User: An isoleucine stands just ahead of the histidine and two glycines that end my target, a MoaD/ThiS family protein from a Thermoprotei archaeon. I have a nanobody directed at that site.

Target: MKVNVYFYGVLKKFAGYSHIEVEVEENTSIKKLVRAVIKKINKADFAERFYDRNRDFVKPDIVVLINDKDINLLEGEKTIIKEGNKIVFIPSIHGG

Starting nanobody: QVQLQESGGGLVQAGGSLRLSCAASGRTFILIEMGWFRQAPGKEREFVAAIRMQTDYTNYADSVKGRFTISRDNAKNTVYLQMNSLKPEDTAVYYCAALYLDSDDEIQLYWGQGTQVTVSS

Predicted structure:
């Protein structure tokens, strides 16, 4: 299945793209999608800004939206994504 | 496109309290996060507090934890900063900031004009 991933703020600069389309298996969680995004971008400076190794997820200062809803209104990291979902990663105003 | 209106600043004695308000208005938008920054004369603007508008998740600068509380009223697109146990070091211009999705699905960051808070000894 295909999902659209959007980057804002400093994440856009490090990624080198405003958005990408990522192909993943059905029943993929947002946590697994984060790993797929890191592999697809394949840039060390992007991964350093984006990913927290201790959490195995995005940095705590990154807001994650699925179809404009914060994942913490859903199932958090375990939220299952669907075909055509719009995934947004935004640095918090705290983290710049 | 979005307008921010701050209120509640003023002069207060040390140990006192103030409550700041910041209302967002304008055309169609979805608020993601709102917060407060402050700038004292001769210093850089510094983070104070932020709240995620959908989830109530909050963050505070270490210097204000336990004294300041940020809250939201989504029906009014407004955030509040309750400032207790104020110190002379809290004297600054306090700026509201809003991170939002506009009608074109673009992320925008807007700043208010600022409101002066002065804490006297």
């Amino acid at each position: 299945m295909k999902v659209n991933v959007y980057f804002y703020g400093v994440l856009k600069k490090f990624a080198g793209y405003s958005h990408i389309e990522v192909e993943v298996e059905e029943n993929t969680s947002i946590k697994k999608l984060v790993r797929a995004v890191i592999k697809k971008i394949n840039k060390a400076d992007f991964a350093e800004r984006f990913y927290d190794r201790n959490r195995d997820f995005v940095k705590p200062d990154i807001v994650v939206l699925i179809n404009d809803k914060d994942i913490n209104l859903l199932e958090g990291e375990k939220t299952i994504i669907k075909e055509g979902n719009k995934i947004v990663f935004i640095p918090s105003i705290h983290g710049g | 496109q979005v307008q921010l209106q701050e209120s509640g600043g003023g002069l207060v004695q040390a140990g006192g309290s103030l409550r700041l308000s910041c209302a967002a208005s304008g055309r169609t938008f979805i608020l993601i996060e709102m917060g407060w920054f402050r700038q004292a004369p001769g210093k850089e603007r510094e983070f104070v507090a932020a709240i995620r508008m959908q989830t109530d998740y909050t963050n505070y600068a270490d210097s204000v934890k336990g004294r300041f509380t940020i809250s939201r009223d989504n029906a009014k697109n407004t955030v509040y900063l309750q400032m207790n146990s104020l110190k002379p070091e809290d004297t600054a211009v306090y700026y509201c900031a809003a991170l939002y999705l506009d009608s074109d699905d673009e992320i925008q960051l807007y700043w208010g004009q600022g409101t002066q808070v002065t804490v006297s000894s």

How does it sit?

Expert: Every structure and outcome here is a computed prediction, with no experimental measurement behind it. Numbering runs sequentially along each chain, without an antibody scheme. That isoleucine, target Ile93, lies against binder Glu33, Phe37, Ala50 and Leu99. The binder's CDR2 loop reaches target Asp70 and Leu73, while CDR3 meets target Tyr8, Lys86 and Ile90.

User: What happens with leucine in place of Asp105 and tryptophan in place of Ile107, both in CDR3?

Expert: The modelled interaction is about the same, so the starting design remains the current lead. Asp105 forms a salt bridge with target Lys86 but sits near the like charge of target Asp68. Leucine removes both effects, touching target Tyr6 and Lys86 and making a backbone hydrogen bond to Tyr8. Tryptophan keeps target Tyr8 but trades Ile90 for Gly9. Gains and losses may cancel.

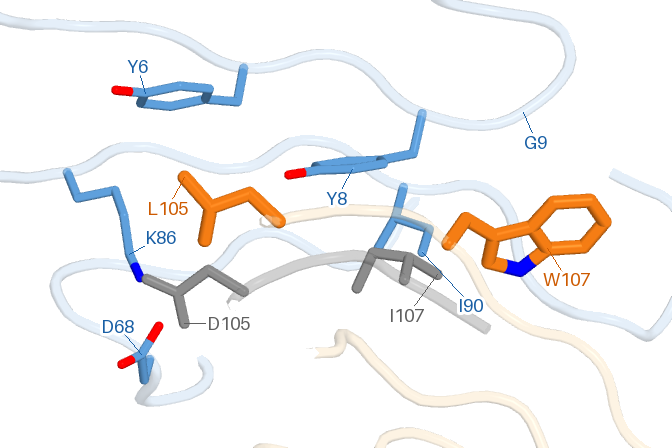
Leucine in place of Asp105 and tryptophan in place of Ile107 near target Tyr8, Lys86 and Ile90, with old side chains gray, new ones orange and target residues blue. Here and below, any dashes link polar atoms that lie close in one sampled model; some don't hold up in repeat predictions, and the text doesn't count them.

User: And tyrosine in place of Asp105, alone?

Expert: The modelled interaction gets stronger, making this the current lead. Tyrosine gives up the salt bridge but rests against target Lys86 and Val88, hydrogen-bonds to Asp68 and makes a backbone hydrogen bond to Tyr8. Replacing a repelling charge with a hydrogen-bonding ring probably suits this partly acidic, partly nonpolar patch.

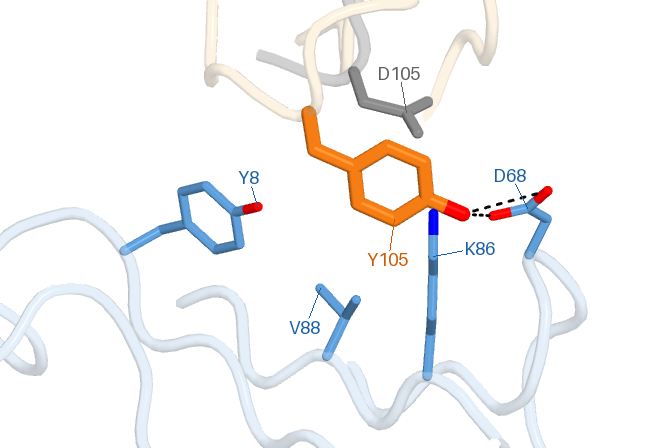
Tyrosine in place of Asp105, with target Tyr8, Asp68, Lys86 and Val88.

User: What about leucine in place of Ile30 in CDR1, with valine in place of Thr55 in CDR2?

Expert: The pair is computed to be favorable and joins Tyr105 in the current lead. Leucine touches target Asp68, as isoleucine does. Valine keeps threonine's contacts with target Asp70 and Leu73 and adds Asn72, while binder Arg52 gains a salt bridge to target Asp70. A methyl may suit Leu73 better than a hydroxyl, but neither mutation can be credited alone.

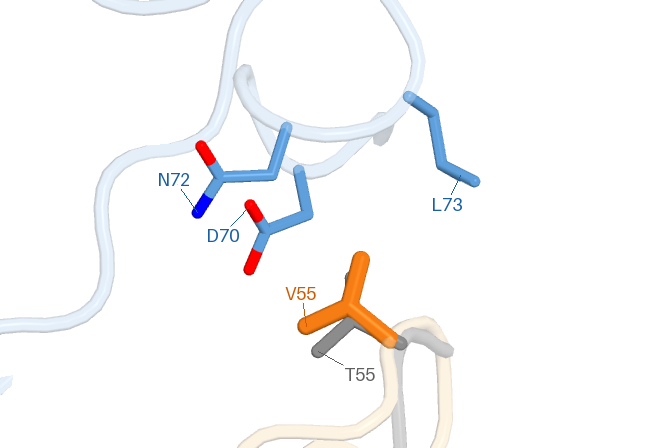
Valine in place of Thr55, with target Asp70, Asn72 and Leu73.

User: Tyrosine in place of Glu33 in CDR1, plus isoleucine in place of Leu99 in CDR3?

Expert: The modelled interaction gets much weaker, and both are dropped. Glu33 hydrogen-bonds to target Ser92 and the Ile93 backbone. Tyrosine loses those bonds, reaching instead to the target's Asp61 backbone, Val63 and Pro91. Isoleucine keeps target Ile93 and adds Ile90. The lost bonds are a plausible cause, though the two effects cannot be separated.

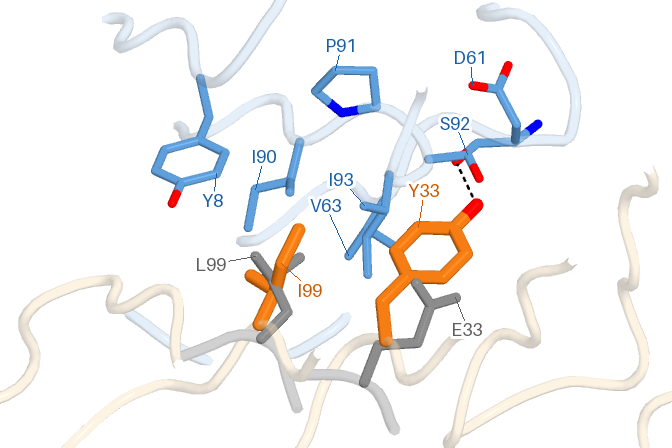
Tyrosine in place of Glu33 and isoleucine in place of Leu99, with target Asp61, Ile90, Ser92 and Ile93.

User: Glycine in place of Phe29, in CDR1?

Expert: The prediction hardly moves, so the current lead keeps phenylalanine. Its ring touches target Asp68, whereas glycine makes no lasting contact, and binder Tyr105 also loses its hydrogen bond to that aspartate. Neither contact seems essential.

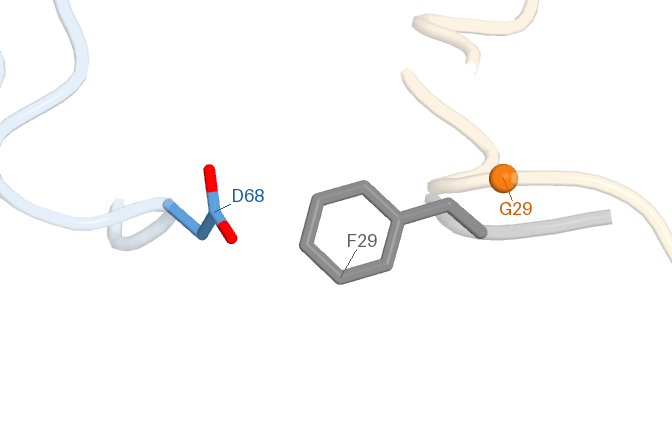
Glycine in place of Phe29, with target Asp68.

User: Suppose tyrosine in place of Glu33 comes with tryptophan in place of Tyr57, in CDR2?

Expert: That is computed to be strongly unfavorable and is not kept. In the current lead, Glu33 bonds to target Ser92 and Ile93, and Tyr57 to the target's Pro60 backbone. This design has no reliable docked arrangement, so its contacts cannot explain the result.

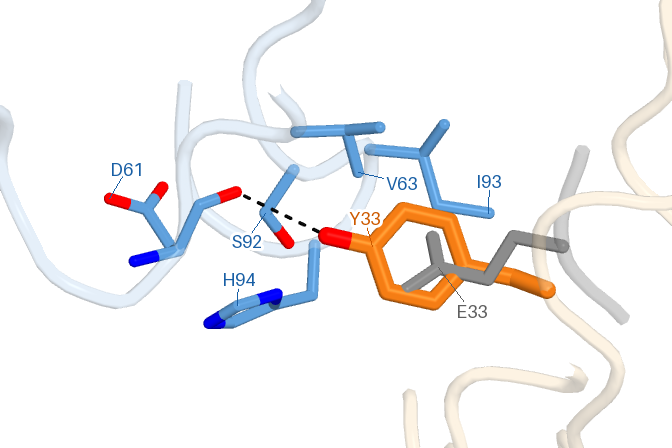
Tyrosine in place of Glu33, with target Ser92, Ile93 and His94.

User: Glutamine in place of Asn59, in CDR2?

Expert: The modelled interaction is essentially unchanged, and asparagine stays. It only grazes target His94, while the longer glutamine hydrogen-bonds to target Ser92. An added bond may gain little when water can satisfy the same groups.

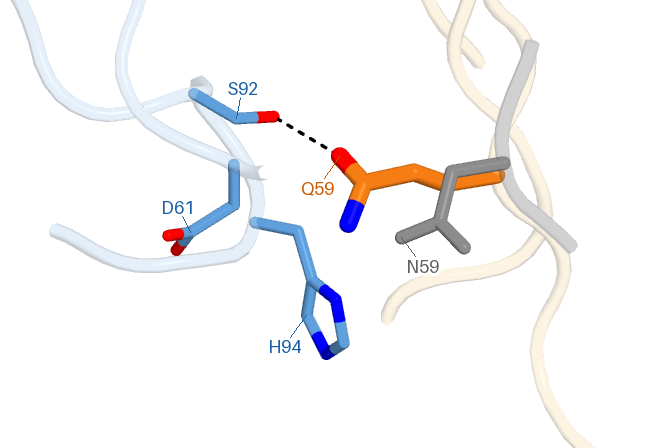
Glutamine in place of Asn59, with target Ser92 and His94.

User: What does serine in place of Glu33 do?

Expert: It makes the modelled interaction far weaker, so Glu33 stays. Serine still bonds to the target's Ile93 backbone but loses Ser92, probably for lack of reach. New contacts from binder Phe47 and Asn59 to the target's tail do not compensate.

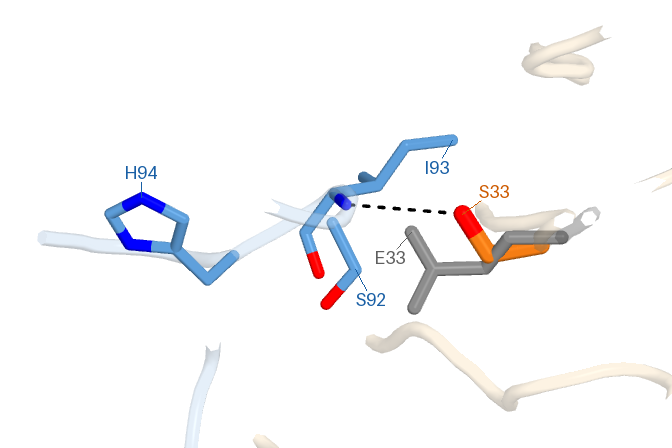
Serine in place of Glu33, with target Ser92, Ile93 and His94.

User: And aspartate in place of Glu33?

Expert: This too is computed to be highly unfavorable and is discarded. Aspartate keeps the charge and the hydrogen bonds to target Ser92 and Ile93. However, it no longer nestles against Ser92, and binder Phe37 loses target Ile93. Glutamate's extra carbon may allow the bonds to form without disturbing the surrounding fit.

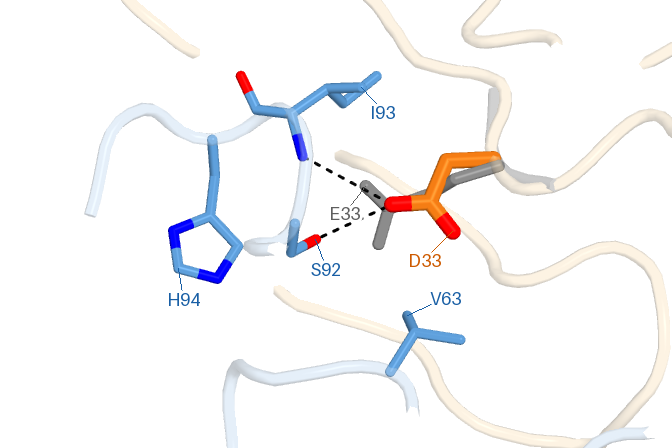
Aspartate in place of Glu33, with target Ser92 and Ile93.

User: Glycine in place of both Leu99 and Tyr105?

Expert: The modelled interaction gets far weaker, leaving the current lead as it is. Gone are the side chains that cover target Ile93, Lys86 and Val88, and no dependable placement emerges. Lost packing or a floppier CDR3 could be responsible.

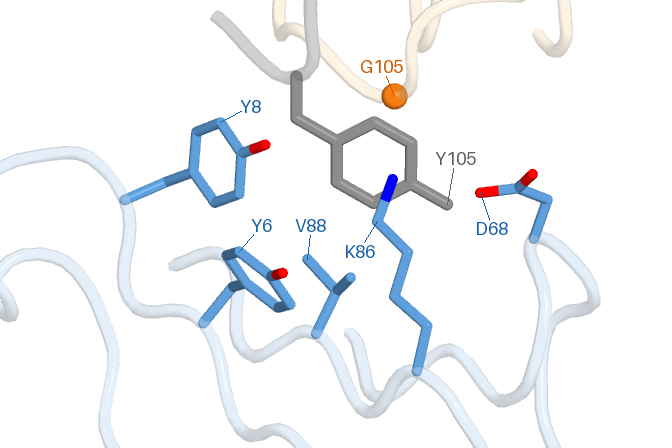
Glycine in place of Tyr105, with target Tyr8, Asp68, Lys86 and Val88.

User: Serine in place of Val55?

Expert: The modelled interaction gets weaker, so valine stays. Of valine's contacts with target Asp70, Asn72 and Leu73, serine keeps only Asn72. Binder Arg52 loses its salt bridge, and binder Gln54 its bonds to the backbone of target Asp68 and Asp70. Valine's branched bulk may help seat the whole loop.

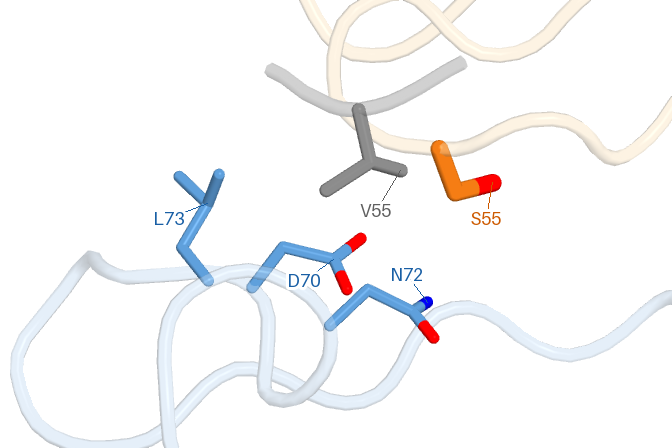
Serine in place of Val55, with target Asp70, Asn72 and Leu73.

User: In CDR3, isoleucine in place of Leu101 and methionine in place of Ile107?

Expert: Together they are computed to be unfavorable, and neither carries forward. Both positions still touch target Tyr8, with isoleucine adding Ile90 and methionine trading Ile90 for Gly9. Binder Tyr105 loses target Asp68 and Val88, suggesting that the reshaped neighbors disturb it.

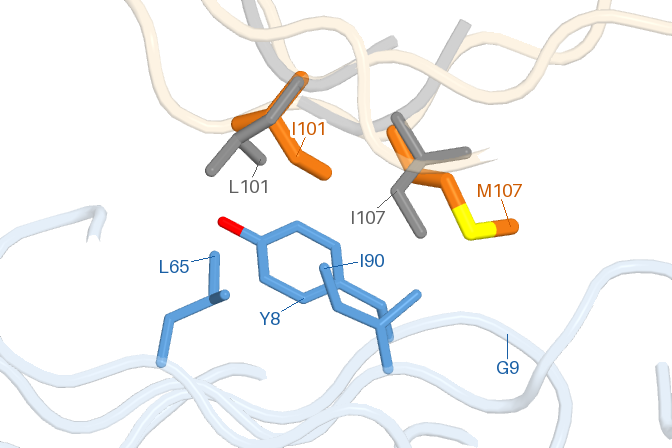
Isoleucine in place of Leu101 and methionine in place of Ile107, with target Tyr8, Gly9 and Ile90.

User: Serine in place of Ile32 in CDR1, with histidine in place of Arg52 in CDR2?

Expert: The modelled interaction becomes much weaker, and the pair is set aside. Ile32 normally covers target Val63 and Ile90, while Arg52 spans the target's Pro60 backbone, Val63 and Asp70. Serine is less hydrophobic, and histidine is shorter and mostly uncharged, but the binding arrangement is too uncertain to show which matters.

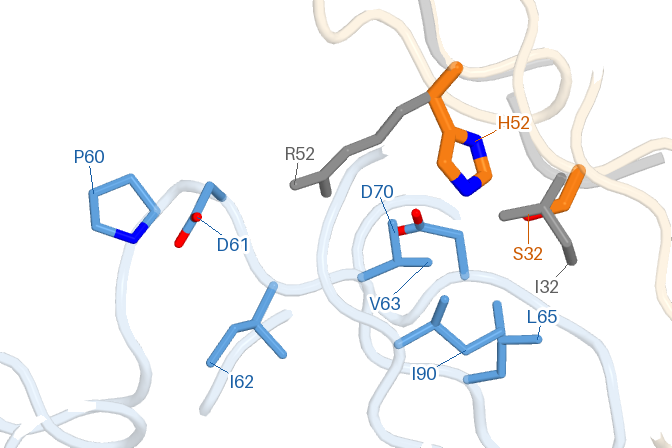
Serine in place of Ile32 and histidine in place of Arg52, overlaid on the current lead's pose, with target Pro60, Val63, Asp70 and Ile90.

User: Tyrosine in place of Ile32?

Expert: It is computed to be very unfavorable, so isoleucine stays. Tyrosine touches the same target residues, Val63 and Ile90, although binder Tyr105 loses its bond to target Asp68. These contacts do not explain so large a drop, but the ring may fit poorly here.

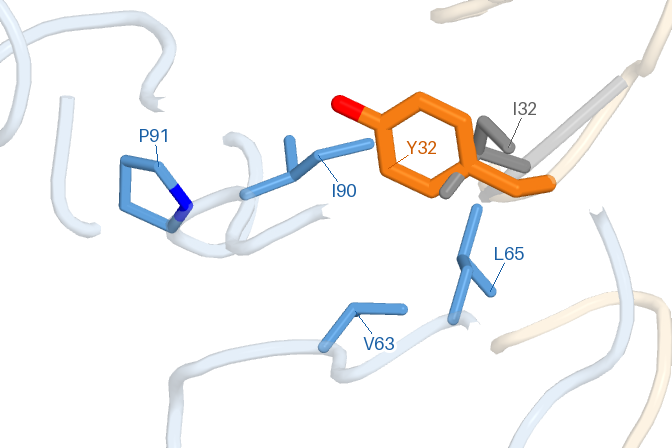
Tyrosine in place of Ile32, with target Val63, Leu65, Ile90 and Pro91.

User: Valine in place of Leu101?

Expert: The result is a weaker modelled interaction, and leucine stays. Leucine rests on target Tyr8, whereas valine, one carbon smaller, holds no steady contact and probably falls short. Binder Phe29 also loses target Asp68.

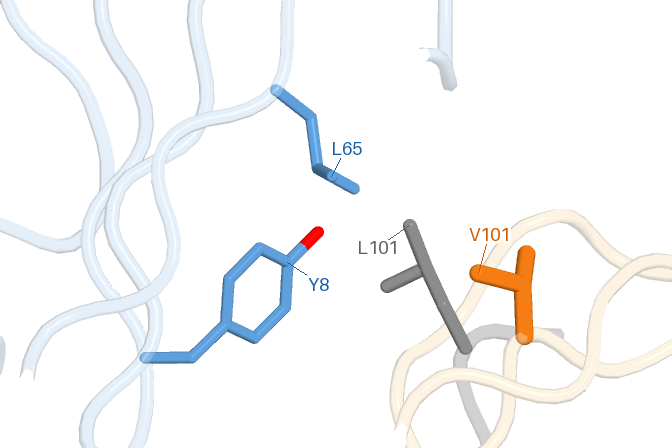
Valine in place of Leu101, with target Tyr8 and Leu65.

User: Tyrosine in place of Arg52?

Expert: The modelled interaction weakens sharply, so arginine stays. Tyrosine keeps target Val63 but loses the Pro60 backbone bond and the Asp70 salt bridge. Packing alone apparently cannot replace arginine's long, positively charged reach.

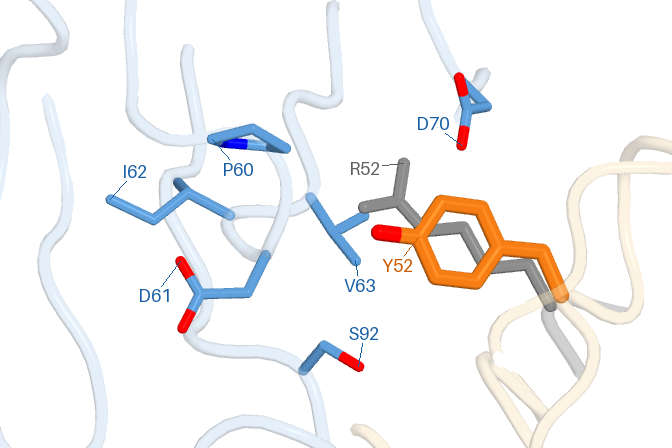
Tyrosine in place of Arg52, with target Pro60, Val63 and Asp70.

User: Isoleucine in place of Met34, in CDR1?

Expert: The modelled interaction gets stronger, and this design becomes the current lead. Both residues only brush target Ile93, so contacts do not account for the gain. The more rigid isoleucine might steady the nanobody beside its Glu33.

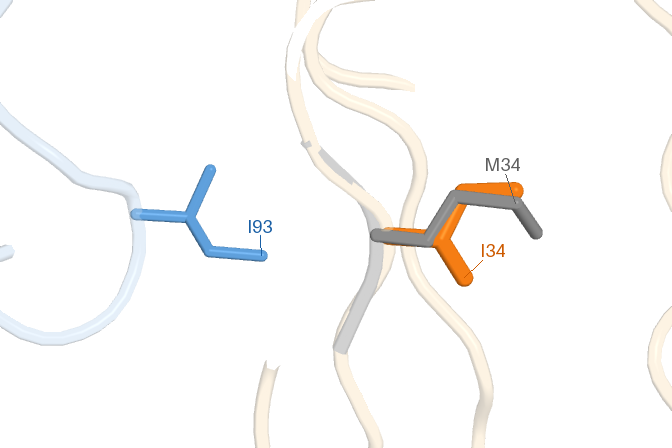
Isoleucine in place of Met34, with target Ile93.

User: Which design comes out best overall?

Expert: That last one, carrying Leu30, Ile34, Val55 and Tyr105. Its modelled interaction is far stronger than the starting design's, and its interface is confidently predicted.

Final nanobody: QVQLQESGGGLVQAGGSLRLSCAASGRTFLLIEIGWFRQAPGKEREFVAAIRMQVDYTNYADSVKGRFTISRDNAKNTVYLQMNSLKPEDTAVYYCAALYLDSDYEIQLYWGQGTQVTVSS

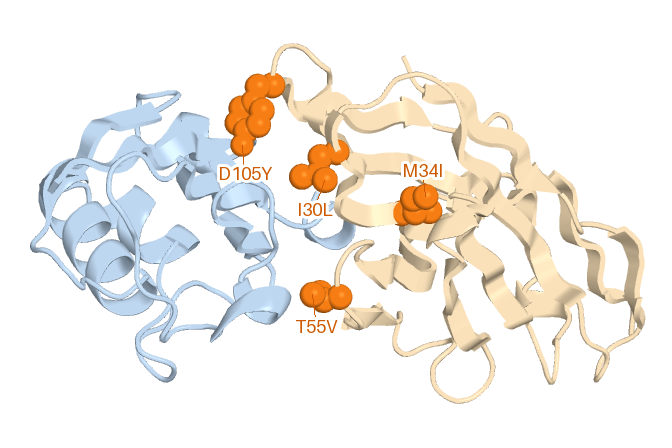
The whole final complex, with the target pale blue, the binder pale orange and side chains that differ from the start as orange spheres.

User: So what does this target want from a binder?

Expert: The predictions favor glutamate at binder position 33, bonding to target Ser92 and the Ile93 backbone, with nonpolar neighbors around Ile93. They favor arginine at binder position 52, bridging target Pro60 and Asp70, and an uncharged, hydrogen-bonding tyrosine at binder position 105, between target Asp68 and Lys86.

Elsewhere they favor well-fitted aliphatic side chains: binder Ile32 on target Val63 and Ile90, binder Val55 on target Leu73, and binder Leu101 and Ile107 on target Tyr8. Isoleucine is also preferred at binder position 34, apparently indirectly, while positions 29 and 59 tolerate the changes tried.

On the binder, the predictions argue against shortening Glu33, Val55 or Leu101, putting tyrosine at 32 or 52, and stripping CDR3 side chains down to glycine. Even a replacement that keeps the charge and hydrogen bonds can be computed to bind far more weakly.